Biochemist: The target is a DUF551 domain-containing protein from Coprococcus: MSNGWIPTTERLPDQREFIESYVQSAYAAEFLVTIEGADKATTLYYSQTGVWFDEQREPYKVVAWMPLPERYKG

The starting antibody Fv, numbered sequentially along each chain, is: VH: EVQLVESGAEVKKPGSSVKVSCKASGYDFTSDNMHWVRQAPGQGLEWMGGIIPLLGAAYYAQKFQGRVTITADESTSTAYMELSSLRSEDTAVYYCARQEFNTPGHLSVWGQGTTVTVSS VL: QSALTQPASVSGSLGQSVTISCTGTSSDVRYMVAVSWYQQHPGKAPNLMIYEDKRPSGVSNRFSGSKSGNTASLTISGLQAEDEADYYCSSADVDNGLVFGGGTKLTVL

Backbone model:
Amino acid sequence: MSNGWIPTTERLPDQREFIESYVQSAYAAEFLVTIEGADKATTLYYSQTGVWFDEQREPYKVVAWMPLPERYKG
Amino acid sequence: EVQLVESGAEVKKPGSSVKVSCKASGYDFTSDNMHWVRQAPGQGLEWMGGIIPLLGAAYYAQKFQGRVTITADESTSTAYMELSSLRSEDTAVYYCARQEFNTPGHLSVWGQGTTVTVSS
Amino acid sequence: QSALTQPASVSGSLGQSVTISCTGTSSDVRYMVAVSWYQQHPGKAPNLMIYEDKRPSGVSNRFSGSKSGNTASLTISGLQAEDEADYYCSSADVDNGLVFGGGTKLTVL
């Protein structure tokens, strides 16, 4: 069993995943990502045309992604 | 067997609007994105905008923001592009094109194109 | 004036190979994401030939795509008369859109 990470070389987010992770104010989905060469995971936006980008609208090369966990409910 | 069939050619006066339709068949219309691309005579391709039909979210090129409206009707599997305040430089062929969601950024199927002529 | 630069024209003889380049020239297309190549014959809609380095079903294996840094390339081997057409590259941008190159007219000699 993987640790929940999906390599971008295996597949990208599908429509259901995109819609479920959609952030209205960003006009894009948001996922947990591993940026190529980075030491730590972070979050990025993902456009409907497949571009990973940050709040400053800088694009990044992403090697793996996964849905954000549910917020703490407890 | 995926097909995109666009509405017929239009002749318009400056200052008016045009609404082009694009009827999809051969796939689940709500599973993929639709884009609009135009091409002026003798010129290259220019992206205008797109839509995720299931979400109802439309996206526009900055150049057309405020003049273009893209919509989708799930019940008829039809996308629409409306361009307002027409000018002579809007004379072009207008294409709809399908982006498969699992291969984003690639336009796999194109409509036949709708010629819009803007003249006084 | 496109953010993607293509040569205006290229030519090659029947049976030879040609390569058409596509280079990102603005920060919005840095890293060239979701690159595609389209063929357009006069009076016809564009046709997807290459997406990234892959061919859609039905496209001849004479067409191949590659990318290095900020430049993508379309290579057509074994040129045939029907390859004479306009070719456009595209890339995705951060604004949920696509950007097209200015197009390259391929002449088969």

Structural biologist: All structures and binding outcomes here are predictions, with no measurements behind them.

Biochemist: What does the first trial, VL D93I, do?

Structural biologist: VL D93 only grazes target S47, T49 and V51. The mutation is predicted to be helpful and is kept. Isoleucine grazes the same residues, so the contacts don't explain the gain.

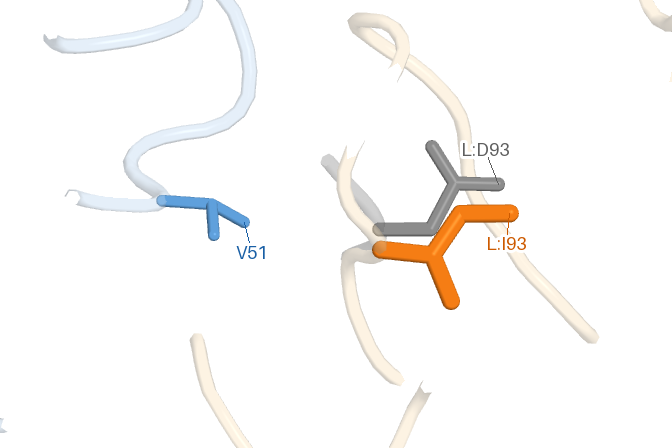
VL D93I near target V51, with the old side chain gray, the new one orange and target residues blue. In every panel, a dashed line is a polar contact in that particular model; the text counts only contacts that most of the models share.

Biochemist: And VH I52F on top of that?

Structural biologist: VH I52 rests against target F18 and Q48. This variant outperforms the best design so far in silico and replaces it. Phenylalanine lies against target Q15 and I19. Its ring may cover that helix better, outweighing lost hydrogen bonds from VH T30 and Y59.

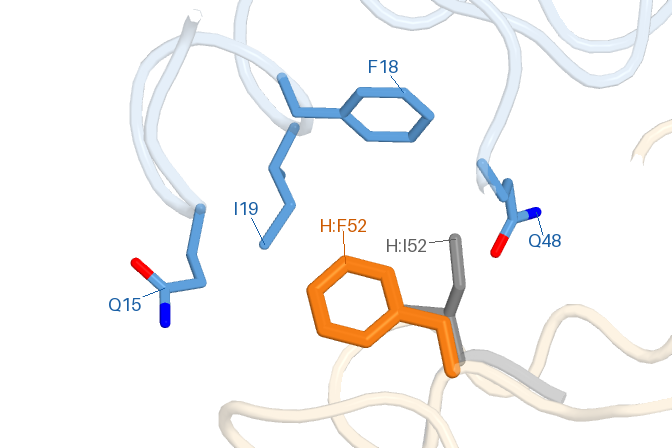
VH I52F with target Q15, F18, I19 and Q48.

Biochemist: What about VH P104A?

Structural biologist: VH P104 nestles against target L12, T49 and G50. The mutation is predicted to be very damaging, so proline stays. Alanine just brushes T49 and G50, suggesting that the ring fills this spot, and perhaps stiffens CDR-H3.

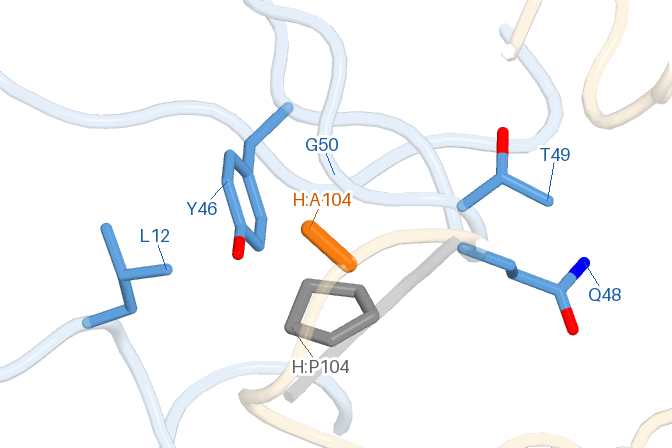
VH P104A with target L12, Y46, Q48, T49 and G50.

Biochemist: How does VL A34R + L98F fare?

Structural biologist: VL A34 scarcely reaches target T49, while VL L98 sits against it. The pair is predicted to be advantageous, and both carry forward. Arginine lies against target G50 and hydrogen-bonds to its backbone, while phenylalanine keeps the T49 contact. Arginine's reach may matter, but this trial cannot divide the credit.

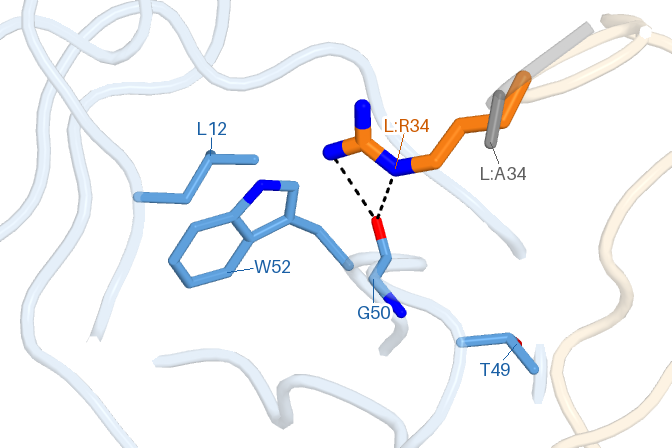
VL A34R with target L12, T49, G50 and W52.

Biochemist: And VH Y59L + VL F98E?

Structural biologist: VH Y59 contacts target Q48, and VL F98 contacts target T49. The result is a far poorer predicted binder and is dropped. Leucine meets target Y27, glutamate finds no lasting partner, and VH Q99 loses its hydrogen bond to the target Q48 backbone. A charge in place of a packed ring is plausibly costly, though either mutation could be responsible.

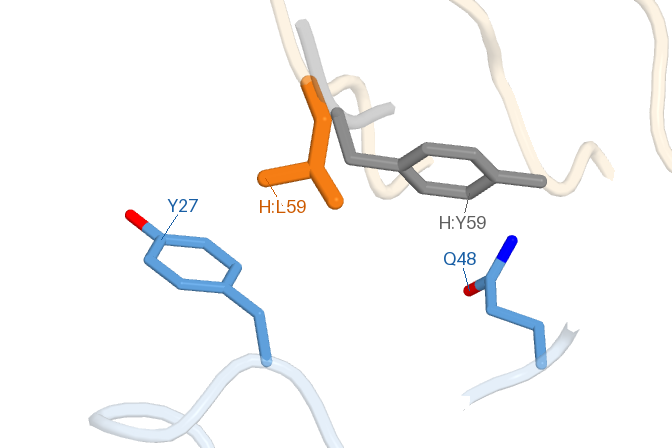
VH Y59L with target Y27 and Q48.

Biochemist: What happens with VL N96W?

Structural biologist: VL N96 touches target Q48 and hydrogen-bonds to the backbones of target Y27 and Q48. Tryptophan is expected to hurt and is not kept. It leans on Q48 and T49 without either hydrogen bond, so bulk seems a poor substitute for asparagine's small amide.

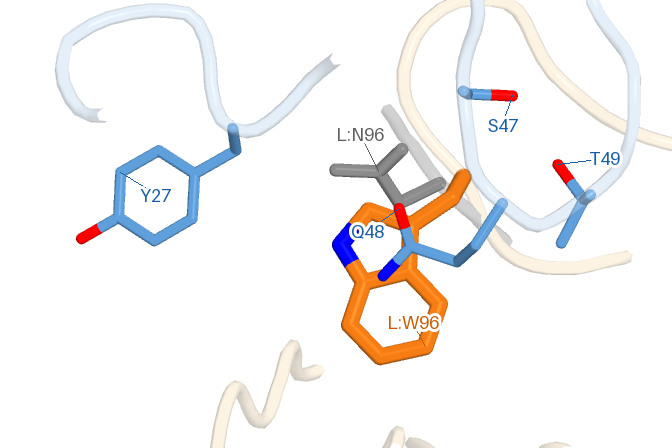
VL N96W with target Y27, S47, Q48 and T49.

Biochemist: And VL G97Y?

Structural biologist: VL G97 makes only glancing contact with target T49. The mutation is predicted to be very harmful, so glycine remains. Tyrosine engages T49 no better, and both VH Q99 and the VL I93 backbone lose their hold on it. The loop may need glycine's small size or flexibility.

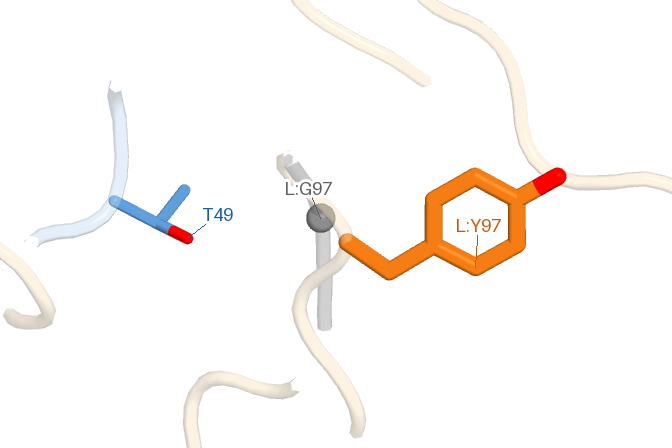
VL G97Y with target T49.

Biochemist: What does the reversal VL R34A do?

Structural biologist: VL R34 touches target G50 and bonds to its backbone. The alanine variant greatly underperforms in silico, so arginine stays. Alanine makes no stable contact, and the VL I93 backbone bond to target T49 disappears. This isolates arginine as important, at least alongside VL F98, probably because it reaches the target's backbone.

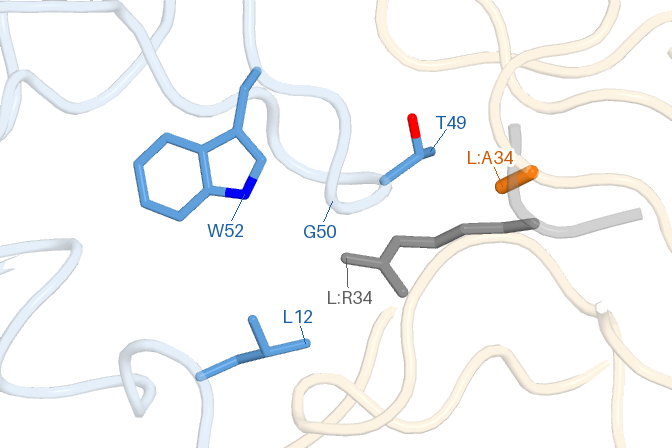
VL R34A with target L12, T49, G50 and W52.

Biochemist: How about VH Y59W?

Structural biologist: VH Y59 lies against target Q48. Tryptophan is predicted to be tolerated, without a gain, so tyrosine stays. The larger ring also meets Q48, suggesting that either aromatic serves.

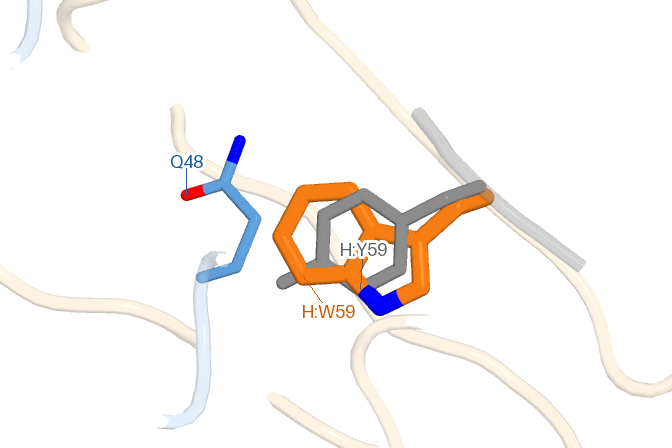
VH Y59W with target Q48.

Biochemist: And VH L55K + VL I93D?

Structural biologist: VH L55 rests on target I19 and Y22, and the VL I93 backbone hydrogen-bonds to target T49. The pair is predicted to be harmless but no better, and is not adopted. These contacts all persist. Lysine's long hydrocarbon stem probably stands in for leucine, and a backbone bond need not depend on the side chain.

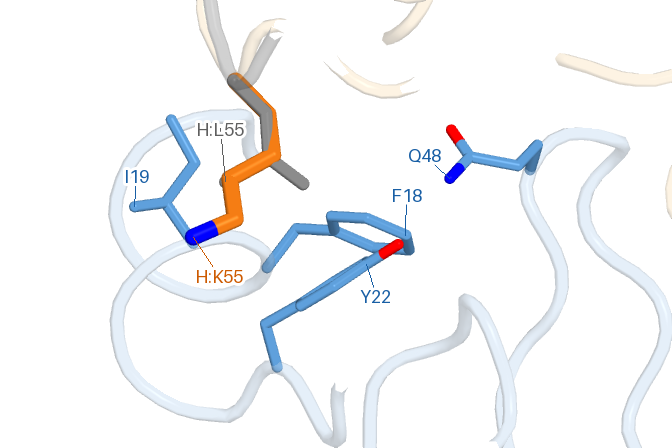
VH L55K with target F18, I19, Y22 and Q48.

Biochemist: What about VL I93D alone?

Structural biologist: VL I93 again starts with its backbone bond to target T49. Predicted binding is essentially unchanged, and isoleucine stays. Aspartate keeps that bond, and the VL V94 backbone gains one to target R57. Isoleucine's earlier advantage may depend on surroundings that have since changed.

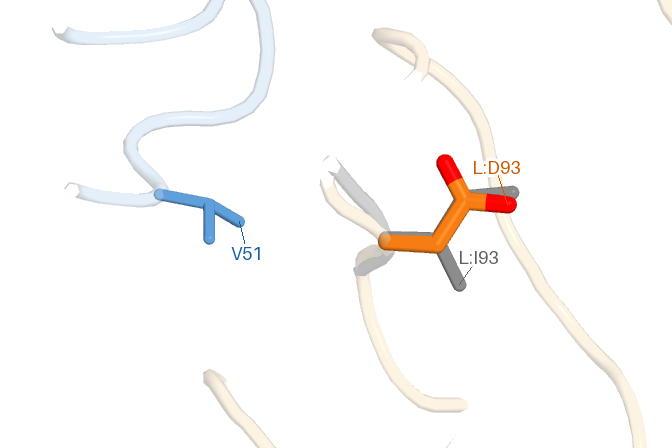
VL I93D with target V51.

Biochemist: What comes of VH F101S + VL A92I?

Structural biologist: VH F101 covers target D14, Q15 and F18, while VL A92 skims target T49 and V51. This pair is expected to hurt badly and is discarded. Serine merely brushes target P13, whereas isoleucine presses against target T49, G50 and V51. Losing the ring is a likely cause, but so is crowding in CDR-L3, where VL I93 and N96 each lose a hydrogen bond.

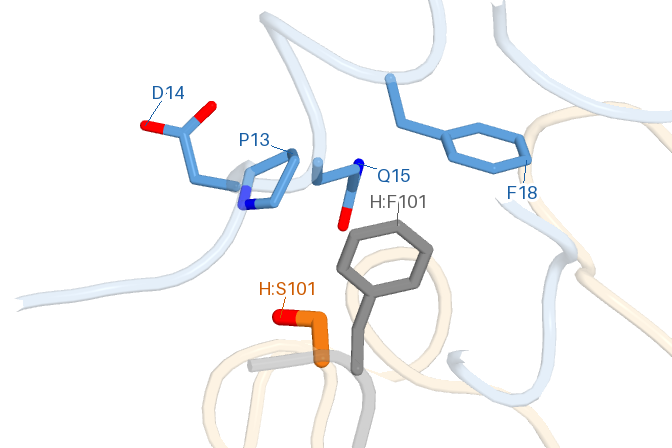
VH F101S with target P13, D14, Q15 and F18.

Biochemist: And VH N33L?

Structural biologist: VH N33 hydrogen-bonds to target Q48. In silico, the variant roughly matches the best design so far, which stands. Leucine lies against Q48, and VH Y59 gains contacts with target Y22 and Y27, perhaps offsetting the lost bond.

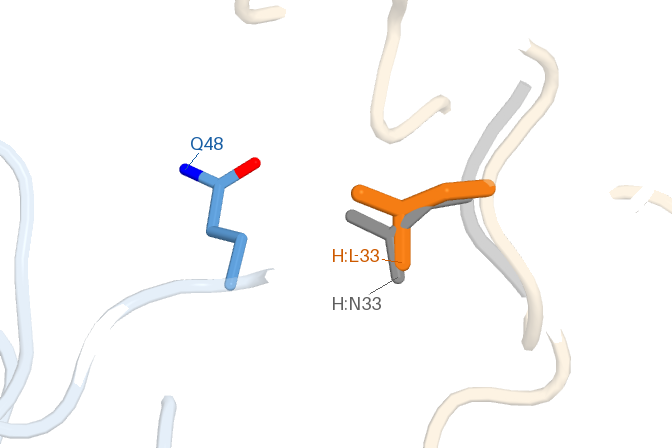
VH N33L with target Q48.

Biochemist: How does VL S27D + Y31F do?

Structural biologist: VL S27 has no consistent target contact, and VL Y31 sits on target P59. The pair is predicted to be neutral and is left out. Aspartate also finds no partner, while phenylalanine still meets P59, so the hydroxyl appears dispensable.

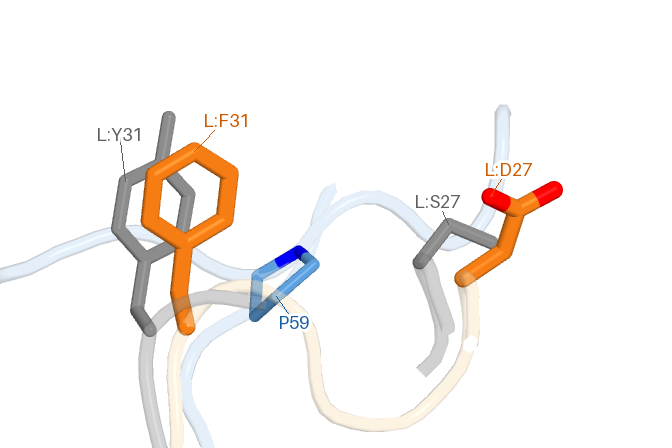
VL S27D + Y31F with target P59.

Biochemist: And VL V94W?

Structural biologist: VL V94 touches target F53, R57 and P59. Tryptophan is expected neither to help nor to hurt, so valine remains. It meets F53 and R57 but not P59, and VL D95 loses its salt bridge to R57. The larger surface may just balance those losses.

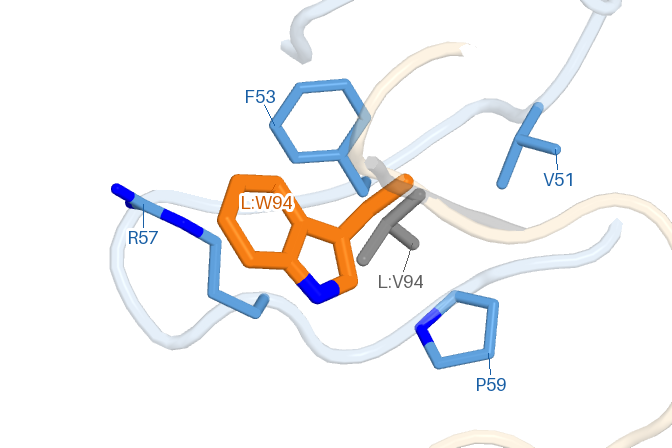
VL V94W with target V51, F53, R57 and P59.

Biochemist: Which design is best overall?

Structural biologist: The one carrying VH I52F + VL A34R + VL D93I + VL L98F. It is a far better predicted binder than the start, with a confidently modelled interface: VH: EVQLVESGAEVKKPGSSVKVSCKASGYDFTSDNMHWVRQAPGQGLEWMGGIFPLLGAAYYAQKFQGRVTITADESTSTAYMELSSLRSEDTAVYYCARQEFNTPGHLSVWGQGTTVTVSS VL: QSALTQPASVSGSLGQSVTISCTGTSSDVRYMVRVSWYQQHPGKAPNLMIYEDKRPSGVSNRFSGSKSGNTASLTISGLQAEDEADYYCSSAIVDNGFVFGGGTKLTVL

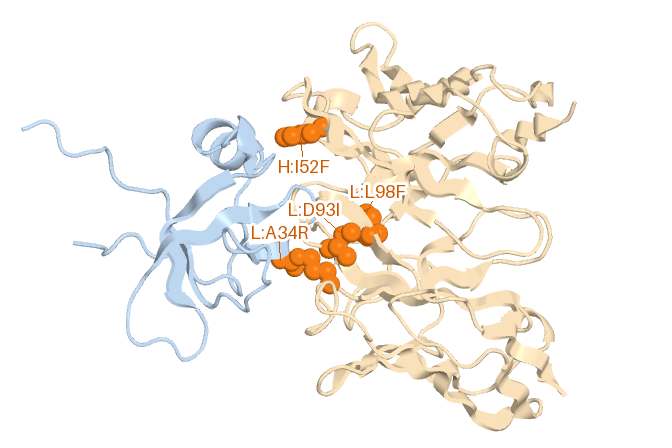
The final complex, with the target pale blue, the binder pale orange and side chains that differ from the start as orange spheres.

Biochemist: So what does this target want from a binder?

Structural biologist: The predictions favor a close grip on target Q48, T49 and G50. Polar side chains at VL R34, VL N96 and VH Q99 hydrogen-bond to the backbone there, while VH P104 and VL F98 supply nonpolar packing. On the target helix bearing Q15, F18 and I19, they favor aromatic rings at VH 52 and probably VH 101, flanked by VH L54 and L55. VL R30 and D95 form salt bridges with target E58 and R57, respectively, though the latter seems expendable.

VH 33, 55 and 59 and VL 27, 31, 93 and 94 show some latitude. The predictions argue against shrinking VL R34 or VH P104 to alanine, and against bulky rings at VL 96 or 97. Less certainly, since each is tested only in a pair, they also disfavor glutamate at VL 98 and serine at VH 101.